# A minibinder against Mutator protein MutT4: replacements across a two-helix interface

The target is Mutator protein MutT4, and the binder is a 71-residue minibinder.

Target sequence: MIREGEERRVYILGYIEELRKVVGTRPLILVGSAIIILNDNQEVLLQYRSDTYDWGVPGGAMELGETTEETARRELFEETGLNAKIMQFIGVLSGKEVYFQYPNGDEIFNVIHLYQGHHVSGELRLDHEGLQLQYFPVDKLPNLNKTTEKILQKFLYALTE

Starting binder sequence: SDASGRINLAEVEREAARLSPHDAALMLANYKIFKKRKGAVDSVERAEFLRSFRRLVRFVRGEPPTEEDLQ

Predicted complex (target, then binder):
Amino acid sequence: MIREGEERRVYILGYIEELRKVVGTRPLILVGSAIIILNDNQEVLLQYRSDTYDWGVPGGAMELGETTEETARRELFEETGLNAKIMQFIGVLSGKEVYFQYPNGDEIFNVIHLYQGHHVSGELRLDHEGLQLQYFPVDKLPNLNKTTEKILQKFLYALTE
Amino acid sequence: SDASGRINLAEVEREAARLSPHDAALMLANYKIFKKRKGAVDSVERAEFLRSFRRLVRFVRGEPPTEEDLQ
Repeated sequence: MIREGEERRVYILGYIEELRKVVGTRPLILVGSAIIILNDNQEVLLQYRSDTYDWGVPGGAMELGETTEETARRELFEETGLNAKIMQFIGVLSGKEVYFQYPNGDEIFNVIHLYQGHHVSGELRLDHEGLQLQYFPVDKLPNLNKTTEKILQKFLYALTE
Repeated sequence: SDASGRINLAEVEREAARLSPHDAALMLANYKIFKKRKGAVDSVERAEFLRSFRRLVRFVRGEPPTEEDLQ
């Protein structure tokens, strides 16, 4: 019984949350995925963050046992309600340019697997918590978080390869 | 450019050949995106395309948009 309770607590909490309990705010290397979705008008889907007042692409950290493509699909659906039949791998962002320190002091260096989703289905999810989802022309982008700036720069250059 | 004020892929390739490799790649990428967005088959409006390209260059360089870019 006690063993099952302990194992259940581990499964309830995400990998990063459990790790933070042990390491505190020390820098971590976080593996995750980010997803570019373009509509028929070649506009990119962005998500507004009311806590930081900036826009970013959908994405998030890998959970135990996931591939980076599975992470991309899960985060896309969780954050937007969308599914993509094809996830085209674009590349990886890593290093100092994807460093971030959260307000609580947590430090991370991201390893971001960038995908473009194609053959998109589903309905954009509006939630009650004030999250906004909007398409923007790639040549008229709103105020972006720094990571998303780098993601979109990498995507633009990848289109020429 | 032709007399219509439009620009096609061949003309974009010639303009891009005069640029640094990075800016040339951006111009070609922008043409692909812009053409699709406008639903164009052969060519796009030259002035609008060039403004779009200049906005992308400033974005990539981390520079704020100019007053011209916002027109």

The structures and effects described here are all computed: they are likely, but unverified, predictions from a structural model, not measurements.

## Helix 2 beside V138 and P137

The complex between the target and the A24->R, A29->F variant is predicted to bind more tightly than the starting design. Both positions lie on binder helix 2. Residue 24 has no steady target contact before or after. At 29, alanine packs only on the target's L159, while phenylalanine reaches both V138 and L159. The binder's H22 also gains packing on T160, although I33, K36 and R37 each give up a contact. The larger apolar surface at 29 probably helps, but the two replacements are not tested separately. Both are carried forward in the best design so far.

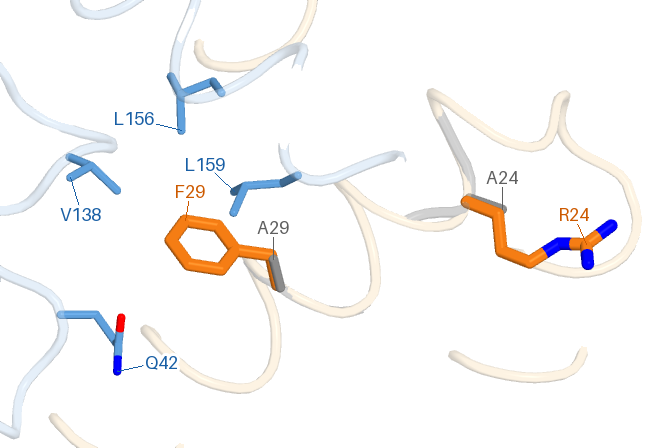
Close-up of A24->R and A29->F with the old binder laid onto the new pose, showing the old side chains in gray, the new ones in orange and target residues Q42, V138, L156 and L159 in blue. Each close-up shows one of several predicted models, with close polar atoms joined by dashes; some don't hold up in repeat predictions, and the text doesn't count them.

For the binder carrying R37->M and V60->I, the predicted association with the target is disfavored relative to the best design so far. R37, on helix 2, packs on the target's P137 and forms a salt bridge with D139. Methionine keeps the first contact but, being uncharged, cannot keep the second. On helix 3, V60 packs on L156 and Y157, and isoleucine retains only L156. The lost charge pairing is a likely contributor, though the pair of replacements leaves the shares unresolved. Neither is kept.

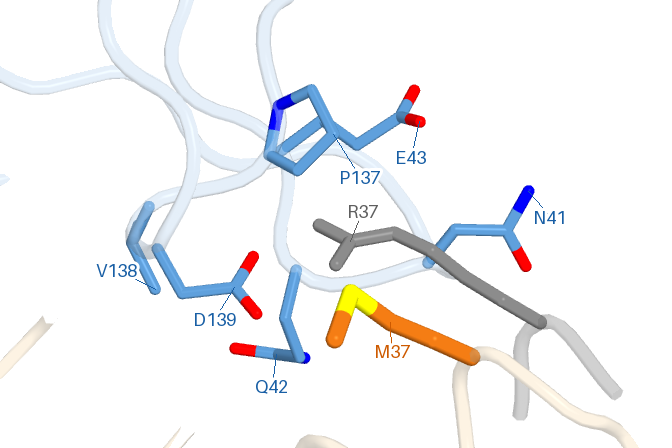
Close-up of R37->M, with target residues N41, Q42, E43, P137, V138 and D139.

## Helix 3 and the cluster around L156

With F59->Y, the binder is predicted to hold the target far less firmly. F59 sits on helix 3 and packs on the target's L141, L144, E149, L152, Q153 and L156, while its backbone hydrogen-bonds to Q153. With tyrosine, the model no longer places the binder with confidence, so no new contacts can be read. Tyrosine differs from phenylalanine by one hydroxyl, and that polar group may be poorly suited to a site lined by so many leucines. The phenylalanine stays.

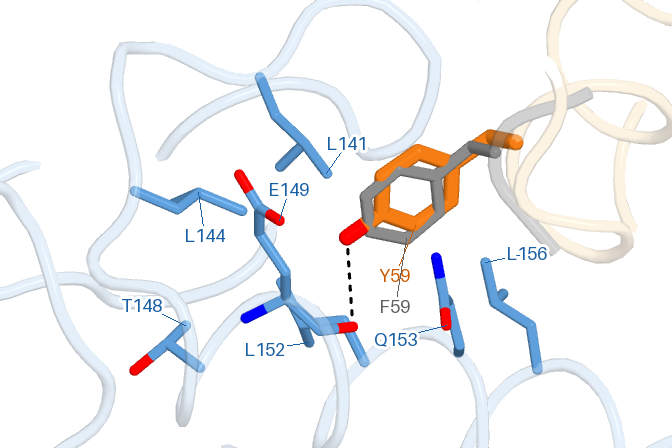
Close-up of F59->Y, with target residues L141, L144, T148, E149, L152, Q153 and L156.

For the L26->D, F34->Y, R37->L variant, the predicted binding affinity declines sharply. All three positions are on helix 2. In the best design so far, L26 lightly touches the target's L156, F34 lightly touches D139, and R37 packs on P137 and pairs with D139. The variant has no reliable predicted placement. It puts a negative charge near an apolar leucine and removes a positive one near an aspartate, and either change could plausibly hurt. The data do not separate them, and the design reverts.

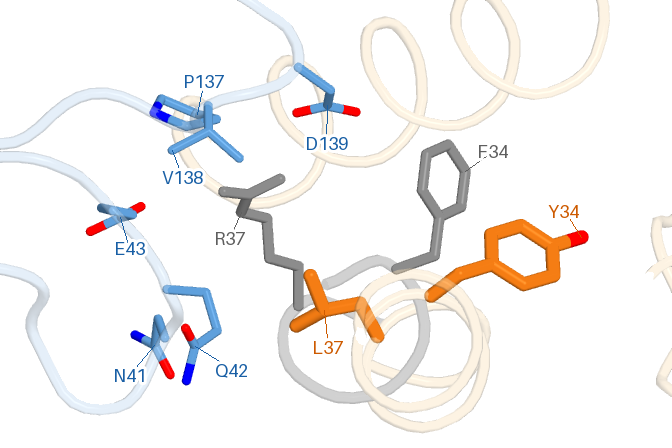
Close-up of F34->Y and R37->L with the variant laid onto the earlier design's pose, alongside target residues N41, Q42, E43, P137, V138 and D139.

Consider A25->Y, F34->Y and V60->W together: they are predicted to hurt binding to the target badly. A25 on helix 2 packs on the target's T160, F34 lightly touches D139, and V60 on helix 3 packs on L156 and Y157. None of these contacts can be traced in the variant, because its position on the target is uncertain. Two small side chains at the interface become large aromatic ones, so crowding is a reasonable suspicion, but no single replacement can be blamed. The best design so far is unchanged.

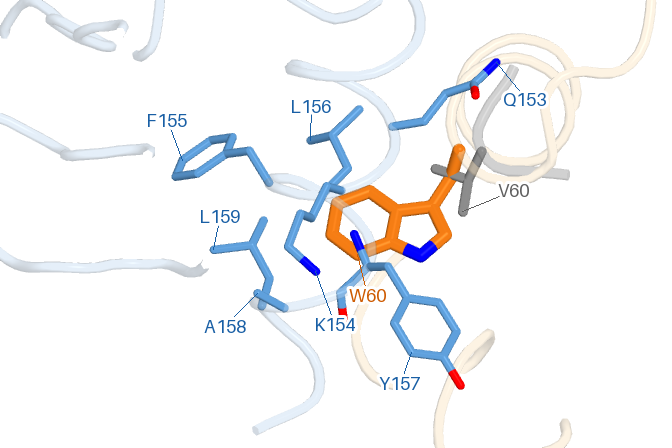
Close-up of V60->W with the variant laid onto the earlier design's pose, alongside target residues Q153, K154, F155, L156, Y157, A158 and L159.

It would seem that L56->K with F59->L leaves predicted affinity for the target far lower. Both residues are on helix 3. L56 packs on the target's V138 and D139, and F59 fills the leucine-rich site described above. The model gives no trustworthy arrangement for the variant. Leucine at 59 is still apolar but smaller and not aromatic, so it may fill the site less well. Lysine at 56 could in principle attract D139, yet any such benefit does not rescue the pair. Both are dropped.

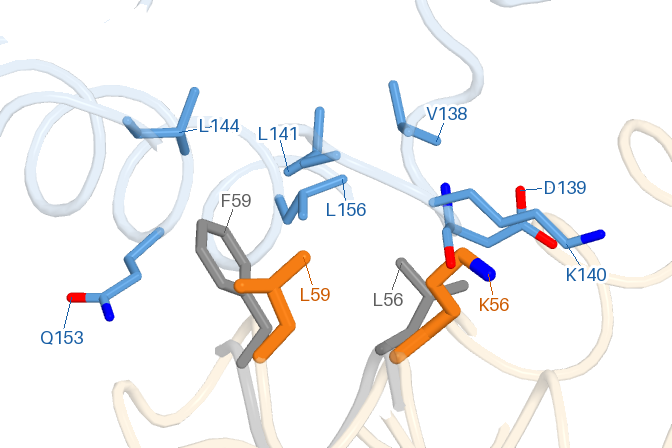
Close-up of L56->K and F59->L with the variant laid onto the earlier design's pose, alongside target residues V138, D139, K140, L141, L144, Q153 and L156.

## Between the two helices and the target

The complex between the target and the I33->G, V60->A, R61->H variant is predicted to bind more tightly than the best design so far. On helix 2, I33 packs on the target's Q42 and V138, whereas glycine only grazes N41 and Q42. On helix 3, alanine at 60 keeps L156 but loses Y157, and residue 61 has no steady target contact either way. The gains lie elsewhere: the side chain of H22 hydrogen-bonds to the backbone of L156, A25 adds L159, and F29 adds L38. R55 also moves away from the like-charged K140. Smaller side chains at 33 and 60 may let the binder settle closer, though the three replacements are untested singly. All three are carried forward.

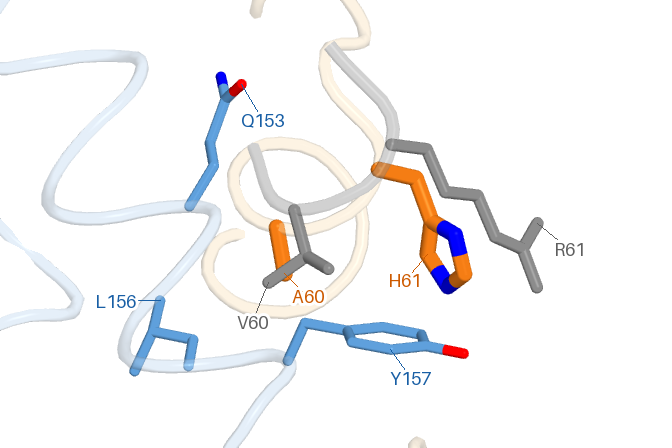
Close-up of V60->A and R61->H, with target residues Q153, L156 and Y157.

For the binder carrying F59->N, the predicted association with the target is strongly disfavored relative to the best design so far. Phenylalanine here packs on the target's L141, L144, L152, Q153 and L156, with a backbone hydrogen bond to Q153. Asparagine loses all of that and instead hydrogen-bonds through its side chain to the backbone of V138. K32 also loses its packing on Q42. One polar contact appears to be poor compensation for a broad apolar one. F59 is retained.

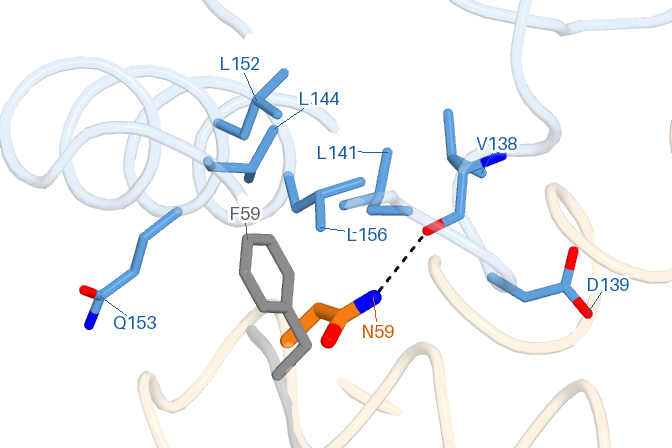
Close-up of F59->N, with target residues V138, D139, L141, L144, L152, Q153 and L156.

With K35->L, the binder is predicted to hold the target more firmly. Residue 35 is on helix 2 but has no steady target contact as either lysine or leucine, so direct contacts do not explain the result. The changes are at its neighbors: the backbone of F29 now hydrogen-bonds to the target's Q42, the side chain of R37 hydrogen-bonds to the backbone of Q42, and L56 packs on D139, while K32 lets go of Q42. An indirect effect through the binder's own structure is possible. K35->L joins the best design so far.

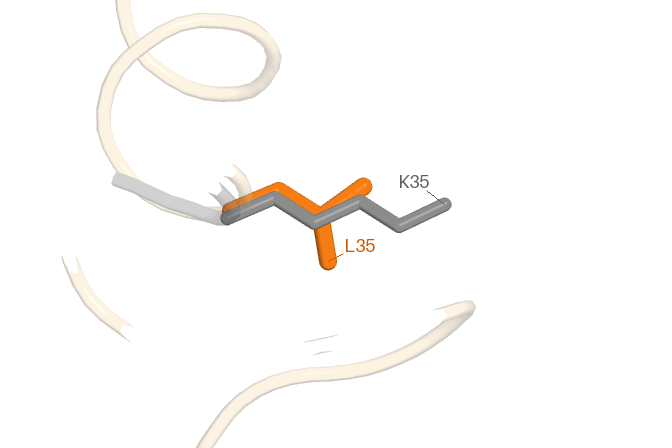
Close-up of K35->L, where no target residue is close enough to be drawn.

## Residues 59 and 29 facing the target

For the F59->W variant, the predicted binding affinity declines sharply. Unusually, tryptophan keeps every contact that phenylalanine makes at this position, including the backbone hydrogen bond to the target's Q153. The losses are at a distance: F29 and R37 each lose a hydrogen bond to Q42, and L56 no longer packs on L156. The larger ring system may fit only by shifting the rest of the binder, although these contacts alone do not fully account for so large a drop. Phenylalanine remains at 59.

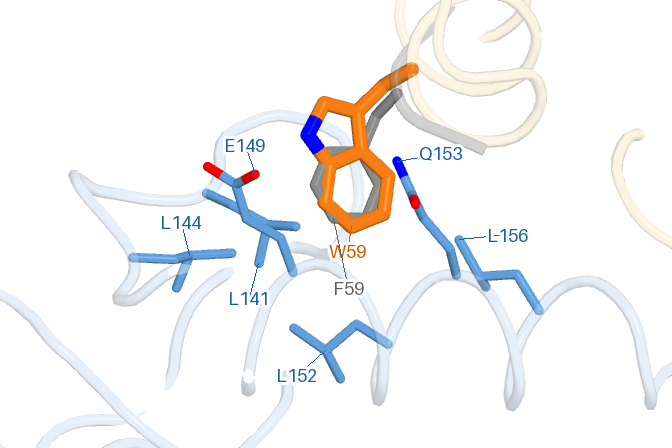
Close-up of F59->W, with target residues L141, L144, E149, L152, Q153 and L156.

Now to F29->Q, a single replacement on helix 2, which is predicted to hurt binding to the target severely. F29 packs on the target's L38, Q42, V138 and L159, and its backbone hydrogen-bonds to Q42. With glutamine, the model cannot settle on a binding arrangement. A polar amide is probably a weak substitute for an aromatic ring beside L38, V138 and L159. The best design so far keeps F29.

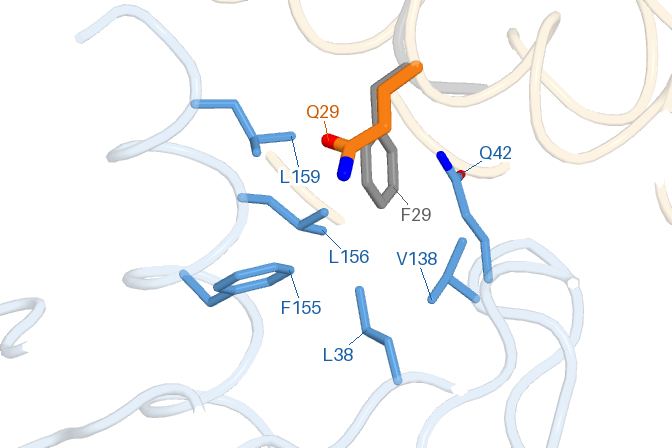
Close-up of F29->Q with the variant laid onto the earlier design's pose, alongside target residues L38, Q42, V138, F155, L156 and L159.

It would seem that F29->E, G33->N and F59->Y together leave predicted affinity for the target far lower. F29 and F59 make the broad apolar contacts already described, and the backbone of G33 hydrogen-bonds to the target's Q42. No contact in the variant is predicted reliably. F59->Y alone already brings a large predicted loss, so it may be enough to explain this one. What the charge at 29 or the asparagine at 33 adds remains unknown. None is adopted.

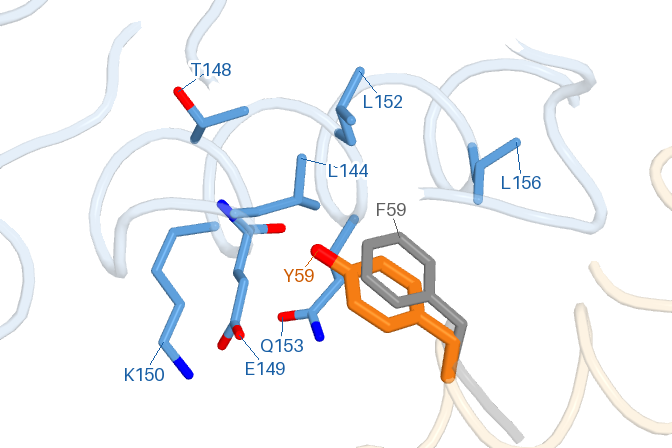
Close-up of F59->Y with the variant laid onto the earlier design's pose, alongside target residues L144, T148, E149, K150, L152, Q153 and L156.

The complex between the target and the F29->Y, S52->D, F59->R variant is predicted to bind far less tightly than the best design so far. S52, on helix 3, hydrogen-bonds to the target's D139 and packs on it. Aspartate there would bring a second negative charge close to D139, while arginine at 59 would place a charge among leucines. Both look unfavorable, but the binder has no dependable predicted position and the effects cannot be divided. The three original residues stay.

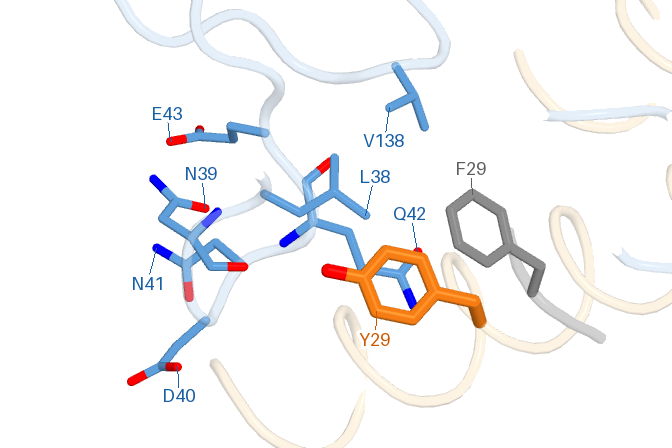
Close-up of F29->Y with the variant laid onto the earlier design's pose, alongside target residues L38, N39, D40, N41, Q42, E43 and V138.

## The D139 side and its surroundings

For the binder carrying L56->H and F59->G, the predicted association with the target is disfavored relative to the best design so far. The binder also adopts a different pose. L56 had packed on the target's V138, D139 and L156; H56 instead hydrogen-bonds to Q116 and packs on L159. G59 makes only slight contact with I86, Q88 and H118. Glycine has no side chain to fill the leucine-rich site, which may be why the original pose is lost. Neither replacement is kept.

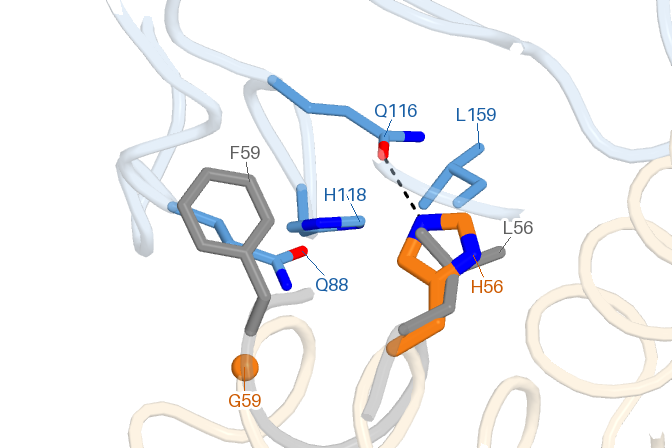
Close-up of L56->H and F59->G with the old binder laid onto the new pose, alongside target residues Q88, Q116, H118 and L159.

With A25->T, R37->Y and L56->M, the binder is predicted to hold the target far less firmly. Threonine at 25 keeps packing on the target's L159 and T160, and methionine at 56 loses only L156. The greatest change is at 37. Arginine hydrogen-bonds to the backbone of N41 and Q42, packs on N41, E43 and P137, and pairs with D139; tyrosine just brushes E43 and P137. The lost positive charge is a likely factor, but this set does not isolate it. The design reverts.

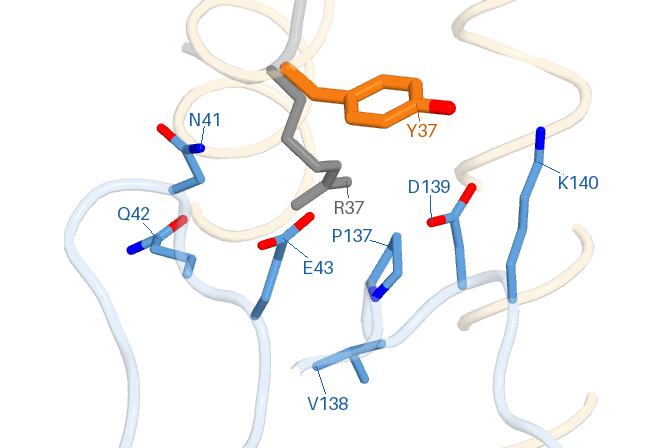
Close-up of R37->Y, with target residues N41, Q42, E43, P137, V138, D139 and K140.

For the A25->W, F59->H, G62->T variant, the predicted binding affinity declines sharply. A25 packs on the target's L159 and T160, F59 occupies its leucine-rich site, and G62, in a loop, lightly touches Q153. The variant's placement is too uncertain to show what replaces these contacts. Bulk at 25 and a more polar ring at 59 are both plausible causes, and they cannot be told apart here. The best design so far stands.

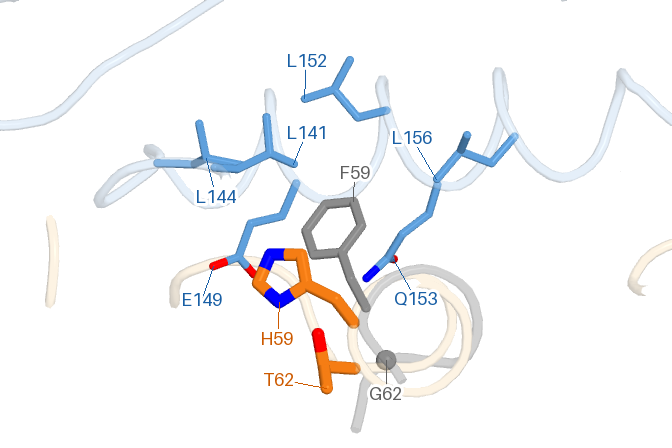
Close-up of F59->H and G62->T with the variant laid onto the earlier design's pose, alongside target residues L141, L144, E149, L152, Q153 and L156.

R37->D, taken alone, is predicted to hurt binding to the target. Arginine's hydrogen bonds, packing and salt bridge with D139 all vanish, and the new aspartate lies near the target's E43, a like charge. F29 loses its backbone hydrogen bond to Q42, and S52 loses its packing on D139, while K32 regains Q42. Reversing the charge beside acidic target residues plausibly accounts for the decline. Arginine is kept.

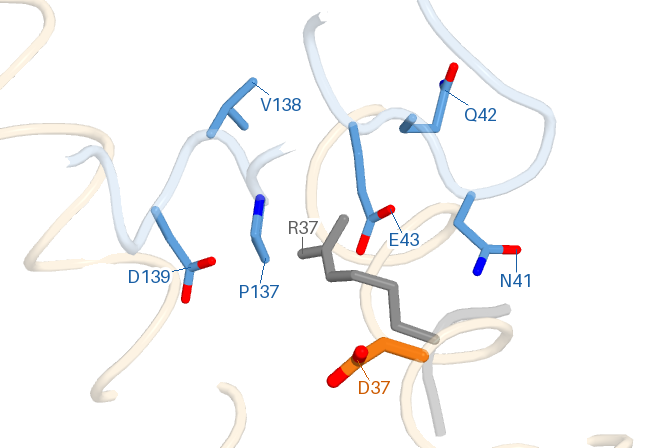
Close-up of R37->D, with target residues N41, Q42, E43, P137, V138 and D139.

It would seem that R37->F leaves predicted affinity for the target far lower. Phenylalanine only skims the target's E43, and none of arginine's other contacts survive. R55 also comes close to the like-charged K140 and packs on it. An uncharged ring cannot replace the salt bridge with D139, which probably matters. The contacts do not explain why the predicted loss is larger than with aspartate. The replacement is not carried forward.

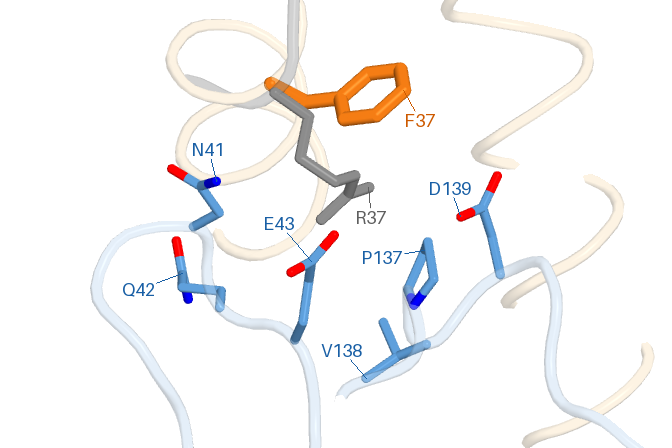
Close-up of R37->F, with target residues N41, Q42, E43, P137, V138 and D139.

## The overall best design

The overall best design is the one reached with K35->L. It carries A24->R, A29->F, I33->G, K35->L, V60->A and R61->H, and is predicted to bind far more tightly than the starting design.

Final binder sequence: SDASGRINLAEVEREAARLSPHDRALMLFNYKGFLKRKGAVDSVERAEFLRSFRRLVRFAHGEPPTEEDLQ

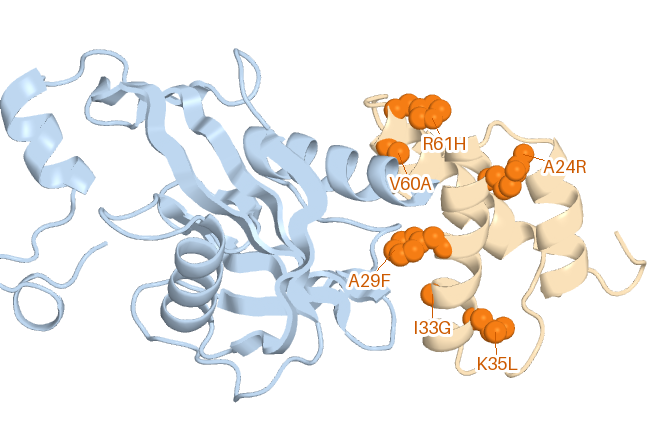
The whole final complex, with the target in pale blue, the binder in pale orange and the side chains that differ from the start as orange spheres.

## What this target wants from a binder

The predictions favor a binder that fills two apolar sites and answers the acidic D139. Position 59 calls for phenylalanine against L141, L144, L152 and L156. Tyrosine, asparagine and tryptophan each bring a large predicted loss alone, and no combination that changes F59 does better than the design it came from. Position 29 also favors phenylalanine, beside L38, V138 and L159; glutamine alone is strongly disfavored, while glutamate and tyrosine are seen only in combinations.

Position 37 favors arginine, which reaches N41, Q42, E43, P137 and D139. Aspartate and phenylalanine both lower predicted affinity on their own, so an acidic or uncharged side chain is best avoided there. Nearby, S52 and R55 also engage D139, and adding an acid at 52 looks risky, though it is untested alone.

Small residues suit positions 25, 33 and 60 in the best design, and the sets that put large aromatics at 25 or 60 fare badly. Leucine at 56 accompanies the best predictions too. These preferences are more tentative, because every change at those positions came with others. Finally, K35->L shows that a residue without target contact can still matter to the prediction.